# Fitting a helical minibinder to the strands of a gp53-like domain

How can a small helical protein cover a surface that is partly oily and partly polar? The target, a gp53-like domain-containing protein from Phascolarctobacterium, presents strands on which leucines and tryptophans lie beside glutamines. Burying the nonpolar groups is generally favorable, whereas burying an amide costs hydrogen bonds to water.

Target sequence: MFFPFYALCWAVLDLQWGYAGSNGGSVDVTFPISFTKIVYQIQLTNNNSSYENPTYAIKDTKSFSYWCKYGGDKLWLAIGA

Starting binder, 70 residues: SELEMLLAKAAKFIKSEKMFMMLINAFVKVMKREEGKSEDEVVNIFKKYAPDKYTDDIEKYIKKVWKEAN

Structure prediction before any mutation:
């Protein structure tokens, strides 16, 4: 099974989602399709059961970053324009 | 609205319950923050635009997310 990147749009709005992973620490996630104006909201969660809540920051229209202590696979979702 | 139409497309495309819960979390926050929707308005939008996914448990989750959003 694989977790492909997905994007849906309507007019100027884009919804993208996919997964990311690490061994812990800071991670930069580049959006497969850059937003043109703004990122409204990131949702980030663990792909499997986890004891941590990662923190995230929207960097710009091209990427966001997150930090987690333990690593592992994460699912992400982004809404923007 | 554009957000409502995007919800309708996403609800038909996303099959995973976990992914749909993430979608709910994001959409409710944007509807509240950017569009000023009330709790009842958001619930009704999900009923109208994502009816095949709408359950009592999903309604409870939508309300929970709305109440916790700033």
């Amino acid at each position: 099974m694989f977790f492909p990147f997905y994007a849906l749009c309507w007019a100027v709005l884009d919804l993208q989602w996919g997964y990311a992973g690490s061994n812990g620490g800071s991670v930069d996630v580049t959006f497969p399709i850059s937003f043109t104006k703004i990122v409204y909201q990131i949702q980030l969660t663990n792909n499997n059961s986890s004891y941590e809540n990662p923190t995230y920051a929207i960097k710009d229209t091209k990427s966001f970053s997150y930090w987690c202590k333990y690593g592992g696979d994460k699912l992400w979702l982004a809404i923007g324009a | 609205s554009e957000l409502e139409m995007l919800l309708a497309k996403a609800a038909k495309f996303i099959k995973s319950e976990k992914m749909f819960m993430m979608l709910i979390n994001a959409f409710v926050k944007v509807m509240k923050r950017e569009e000023g929707k009330s709790e009842d308005e958001v619930v009704n939008i999900f009923k109208k635009y994502a009816p095949d996914k709408y359950t009592d448990d999903i309604e409870k989750y939508i309300k929970k997310v709305w109440k916790e959003a700033n």

Every structure and effect here is predicted, and none comes from measurement. Each variant is built on the best design so far, called the baseline, and compared with it. Mutations always refer to the binder.

## The central strands and the aromatic edge

Problem: What happens when M22L in helix 2 is paired with W66Y in helix 4?

Solution: Predicted binding is greatly reduced. Binder M22 lies against target Q43, T45, L75, W76 and L77, while binder W66 makes no consistent contact. The variant has no reliable placement, and the contacts do not explain why such conservative mutations cost so much.

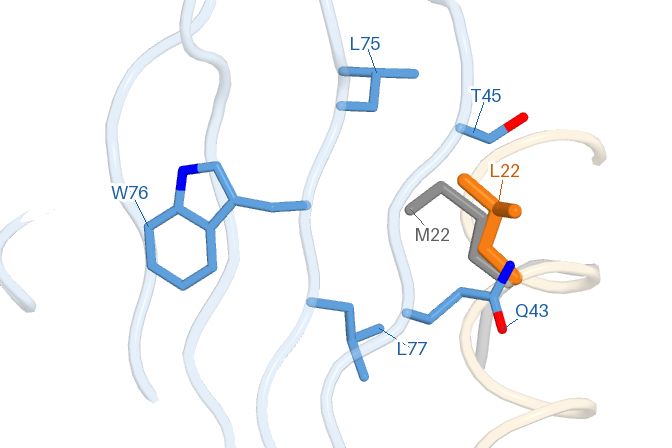
M22L overlaid on the baseline pose near target Q43, T45, L75, W76 and L77, with the old side chain gray, the new orange and the target blue. Throughout, dashed lines are the polar contacts of just the one model drawn; some don't hold up in repeat predictions, and the text doesn't count them.

Problem: How does the binder fare with E2P in helix 1, A26T in helix 2 and V43I in helix 3?

Solution: It is predicted to bind far worse, and its position becomes uncertain. Binder E2 touches target W10, A11 and L13, while binder A26 grazes target Q41, Q43, L77 and I79. Binder V43 lies outside the interface. Branched threonine may crowd the strands, but its effect is not isolated.

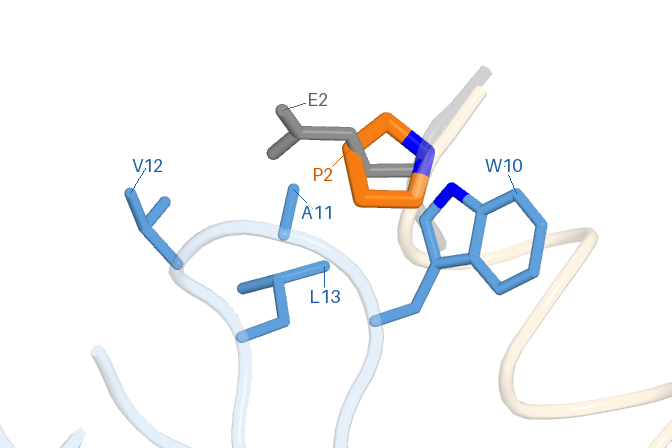
E2P overlaid on the baseline pose, beside target W10, A11, V12 and L13.

Problem: What do two larger side chains, L6F and A26R, bring?

Solution: The modelled interface deteriorates sharply, leaving no dependable arrangement. Binder L6 already nestles among target L8, C9, W10, L13 and L15. A rigid ring may not fit there, and arginine may force bulk and charge into the space around alanine.

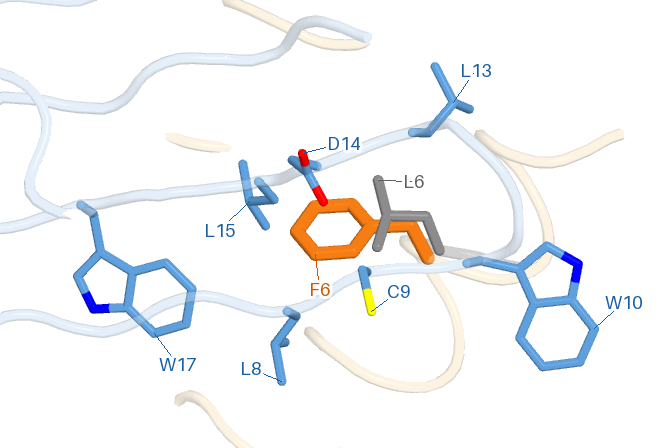
L6F overlaid on the baseline pose, among target L8, C9, W10, L13 and L15.

Problem: What follows from changing both ends of helix 1 with E2P and F13M?

Solution: Predicted binding is greatly improved, and both mutations enter the baseline. Proline, often tolerated at a helix start, keeps target W10 and A11 but releases L13. Methionine keeps target L8 and W17 but releases Y6.

Elsewhere, binder L23 gains target L15 and L77, binder M22 loses target L77, and binder K9 loses its hydrogen bond to the target C9 backbone. The helices may settle better on the leucines, though neither mutation can take sole credit.

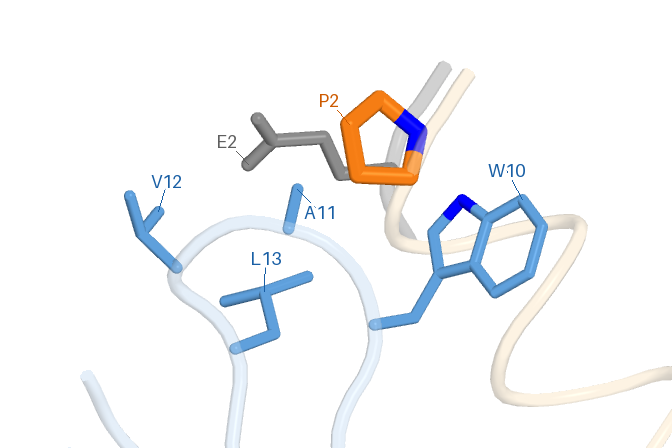
E2P beside target W10, A11, V12 and L13.

## The leucine patch and the glutamine rim

Problem: How do K9M, which removes a charge, and L23V, which shortens a side chain, affect the fit?

Solution: This variant is predicted to bind worse. Binder M9 keeps lysine's contact with target W10 and adds L8, but binder V23 holds only target L77, losing L15. Despite gains elsewhere, binder M13, M19 and M22 lose target W17, L77 and L44, respectively. Looser central packing may outweigh the additions.

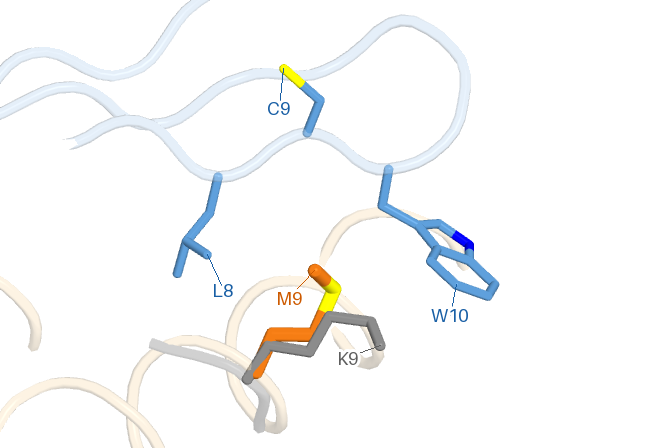
K9M next to target L8, C9 and W10.

Problem: What is the effect of the polar trio M13Q, A26H and R33T?

Solution: A large reduction in predicted binding follows, with no trustworthy pose. Binder M13 covers target L8 and W17, which probably suit an amide less well. Histidine adds bulk close to the strands, while binder R33 has only a glancing contact with target Q41 to lose.

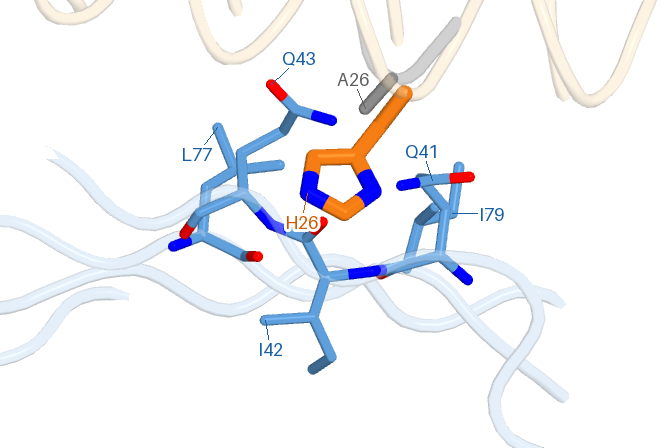
A26H overlaid on the baseline pose, facing target Q41, Q43, L77 and I79.

Problem: Suppose helix 2 takes N25G, F27Q and V30L. What then?

Solution: The modelled interface deteriorates badly and loses its definition. Glycine removes the side chain that hydrogen-bonds to target Q43, and glutamine replaces a ring resting on target L15 and I79. Either loss could matter, as could enlarging binder V30, which skims target Y40, Q41 and I79.

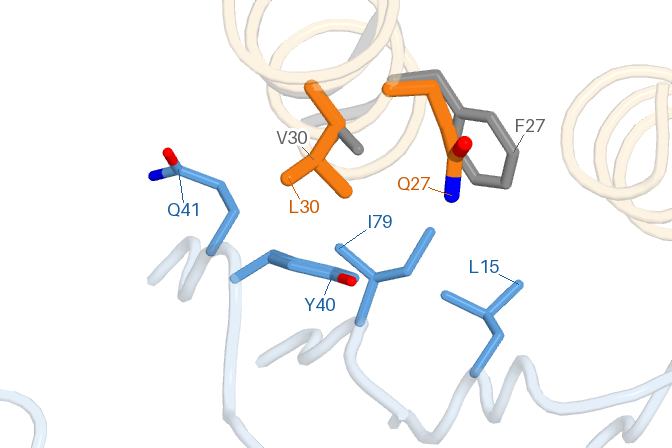
F27Q and V30L overlaid on the baseline pose, near target L15, Y40, Q41 and I79.

Problem: Where do M22S, R33Y and E34V take the design?

Solution: Predicted binding falls steeply, and no clear docking emerges. Binder M22 spans target Q43, L44, T45, L75 and W76, a space serine probably cannot fill. The other mutations alter the rim, where binder R33 brushes target Q41 and binder E34 meets target Y40.

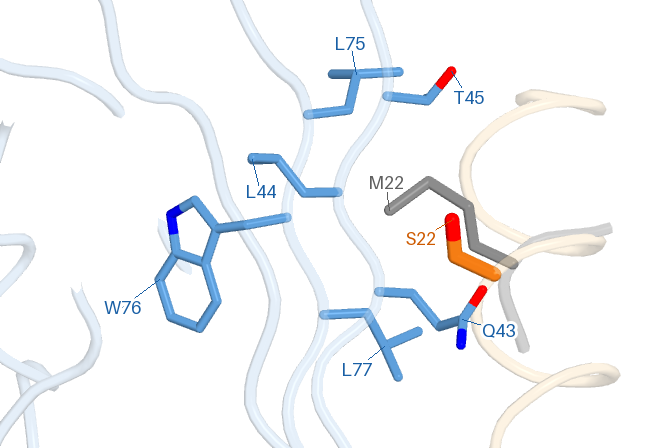
M22S overlaid on the baseline pose, amid target Q43, L44, T45, L75, W76 and L77.

## Helix 1 and the start of helix 2

Problem: How does helix 1 respond to K9W, A10W and M13I?

Solution: The variant is predicted to bind much worse and cannot be placed reliably. Binder K9 leans on target W10, and binder A10 just reaches target L8 and L15. Two indole rings may overfill this region, while isoleucine may lack methionine's reach toward target W17.

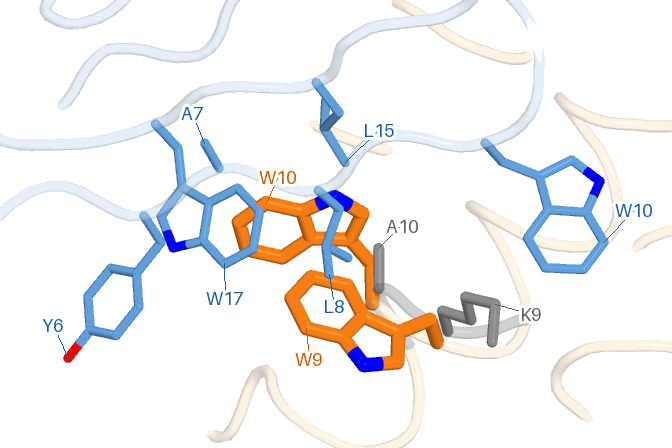
A10W and K9W overlaid on the baseline pose, near target L8, W10, L15 and W17.

Problem: What comes of combining L3I, L6K and E34L?

Solution: Predicted binding is strongly reduced, with the pose unresolved. Lysine brings a charge to where binder L6 meets target L8, W10, L13 and L15, plausibly a costly burial. Changes to binder L3, against target L13, and binder E34, against target Y40, may contribute.

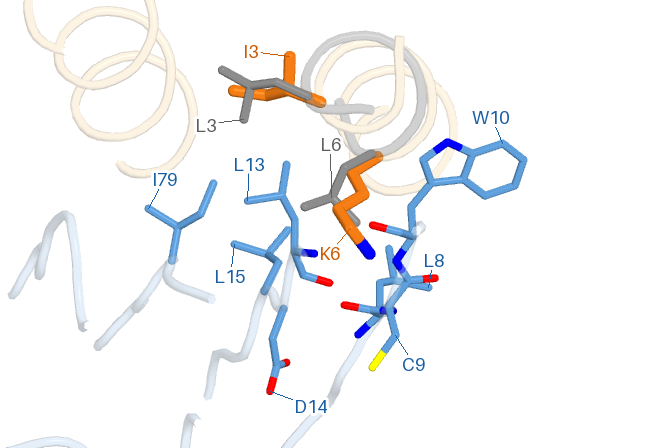
L6K and L3I overlaid on the baseline pose, near target L8, W10, L13 and L15.

Problem: Do M19Y, M22Q and E34T help or hinder?

Solution: The modelled interface deteriorates severely, and no convincing complex remains. Binder M19 covers target W17, L75 and L77, with binder M22 alongside on the central strands. A hydroxyl and an amide may find no partners there, and threonine may fall short of target Y40.

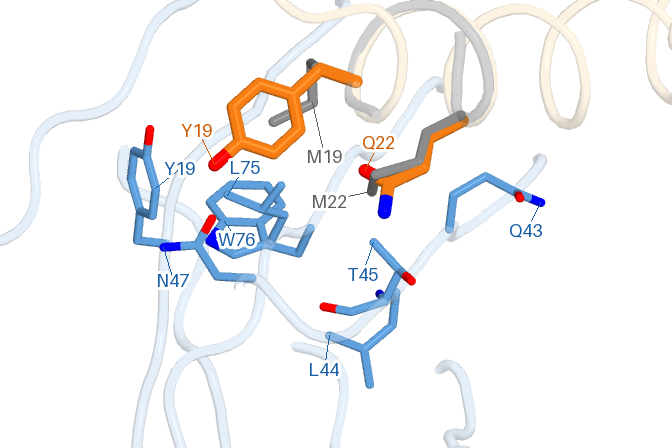
M22Q and M19Y overlaid on the baseline pose, near target Q43, T45, L75 and W76.

Problem: What should we expect from P2N, A10I and N25G?

Solution: Predicted binding is much worse, and the new contacts are uncertain. The variant gives up proline against target W10 and A11, enlarges an alanine near target L8 and L15, and removes the hydrogen bond to target Q43. Glycine may also loosen helix 2.

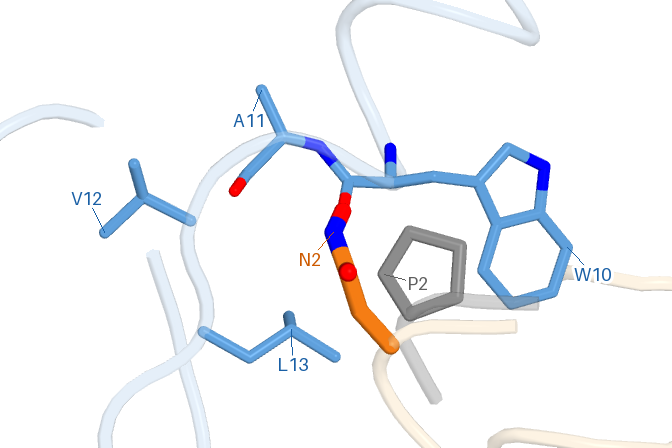
P2N beside target W10, A11, V12 and L13.

Problem: What if one leucine is removed and another added, through L6N and K18L?

Solution: The binder is predicted to bind far worse, without a settled orientation. Asparagine, like lysine before it, probably suits the patch around target L8 and L13 poorly. Binder K18 touches target L75 and hydrogen-bonds to the backbone of target N46 and N47, bonds a leucine side chain cannot make.

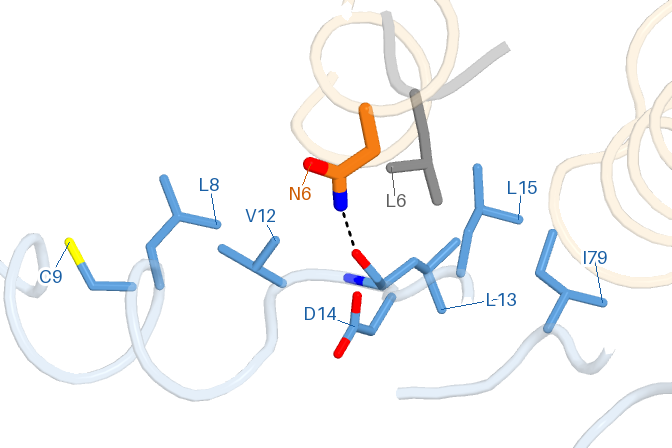
L6N among target L8, C9, L13 and L15.

## The face of helix 2

Problem: How does the baseline take M22L together with Y61K and W66Y in helix 4?

Solution: Predicted binding is improved, and all three mutations are carried forward. Binder L22 keeps methionine's contacts and adds target L77, while neither helix 4 residue steadily touches the target. Binder P2 gains target L13, and binder K18 loses its bond to target N46.

M22L and W66Y fare far worse on the starting design, so their effect apparently depends on Y61K, the helix 1 mutations, or both. Leucine's added contact cannot be credited alone.

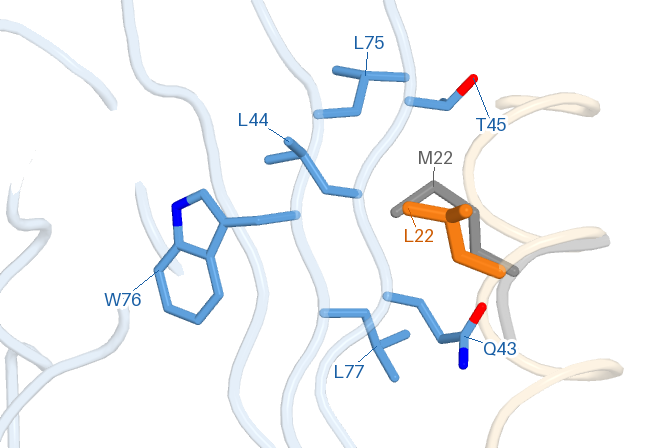
M22L amid target Q43, L44, T45, L75, W76 and L77.

Problem: What do the charged replacements K9R and L22E do?

Solution: They reduce predicted binding greatly and leave the pose in doubt. Arginine preserves the positive charge beside target W10. Glutamate seems the likelier cause, since it brings a carboxylate to leucine's place against target L75, W76 and L77.

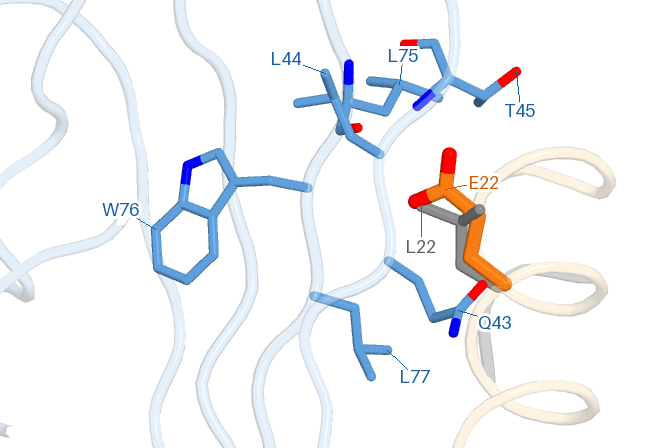
L22E overlaid on the baseline pose, amid target Q43, T45, L75, W76 and L77.

Problem: And how do A26R and E34D fare toward the rim?

Solution: The modelled interface deteriorates drastically, with no credible placement. Binder A26 now sits against target Q41, and aspartate shortens the side chain that meets target Y40. Every variant enlarging binder position 26 fares badly, suggesting limited room, although each carries other mutations.

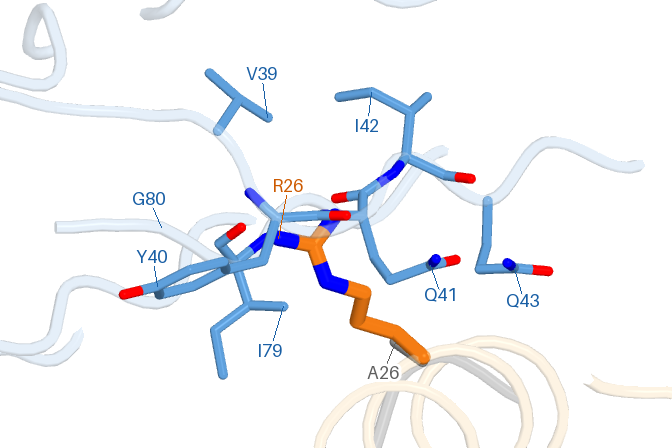
A26R overlaid on the baseline pose, near target Y40, Q41, Q43 and I79.

Problem: What results from adding aromatic rings through M19Y and L23W?

Solution: The variant is predicted to bind much worse and has no well-defined pose. Binder M19 and L23 share target L77, and between them cover target L15, W17 and L75. Larger, stiffer side chains may hold the helix away from this surface.

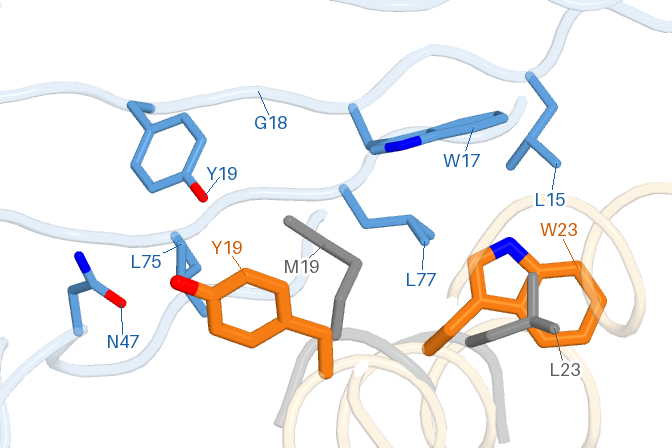
M19Y and L23W overlaid on the baseline pose, near target L15, W17, L75 and L77.

## The whole interface

The best design carries E2P, F13M, M22L, Y61K and W66Y. It is predicted to bind far better than the start, with a confidently modelled interface.

Final sequence: SPLEMLLAKAAKMIKSEKMFMLLINAFVKVMKREEGKSEDEVVNIFKKYAPDKYTDDIEKKIKKVYKEAN

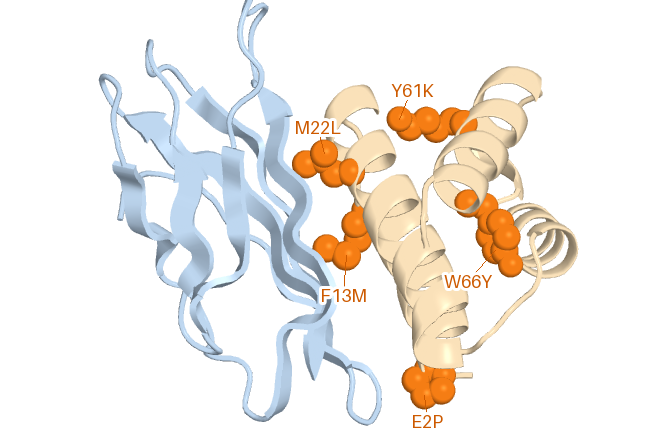
The final complex, with the target pale blue, the binder pale orange and side chains that differ from the start as orange spheres.

What does this target want? The predictions favor a center of medium-sized nonpolar side chains. In helix 1, binder L6 and M13 cover target L8, W10, L13 and W17, with binder P2 at the edge. In helix 2, binder M19, L22 and L23 converge on target L77, and the ring of binder F27 covers target L15 and I79.

Around that center, the favored designs keep polar partners: binder K18 bonds to the target N47 backbone, binder N25 bonds to target Q43, and binder E34 lies against target Y40. They also keep small alanines at binder positions 10 and 26.

The predictions disfavor polar or charged residues at binder positions 6 and 22, glycine at 25, and extra aromatic bulk in the center. Because every variant combines mutations, these preferences remain inferences, and even a conservative replacement needs judging alongside the rest of the sequence.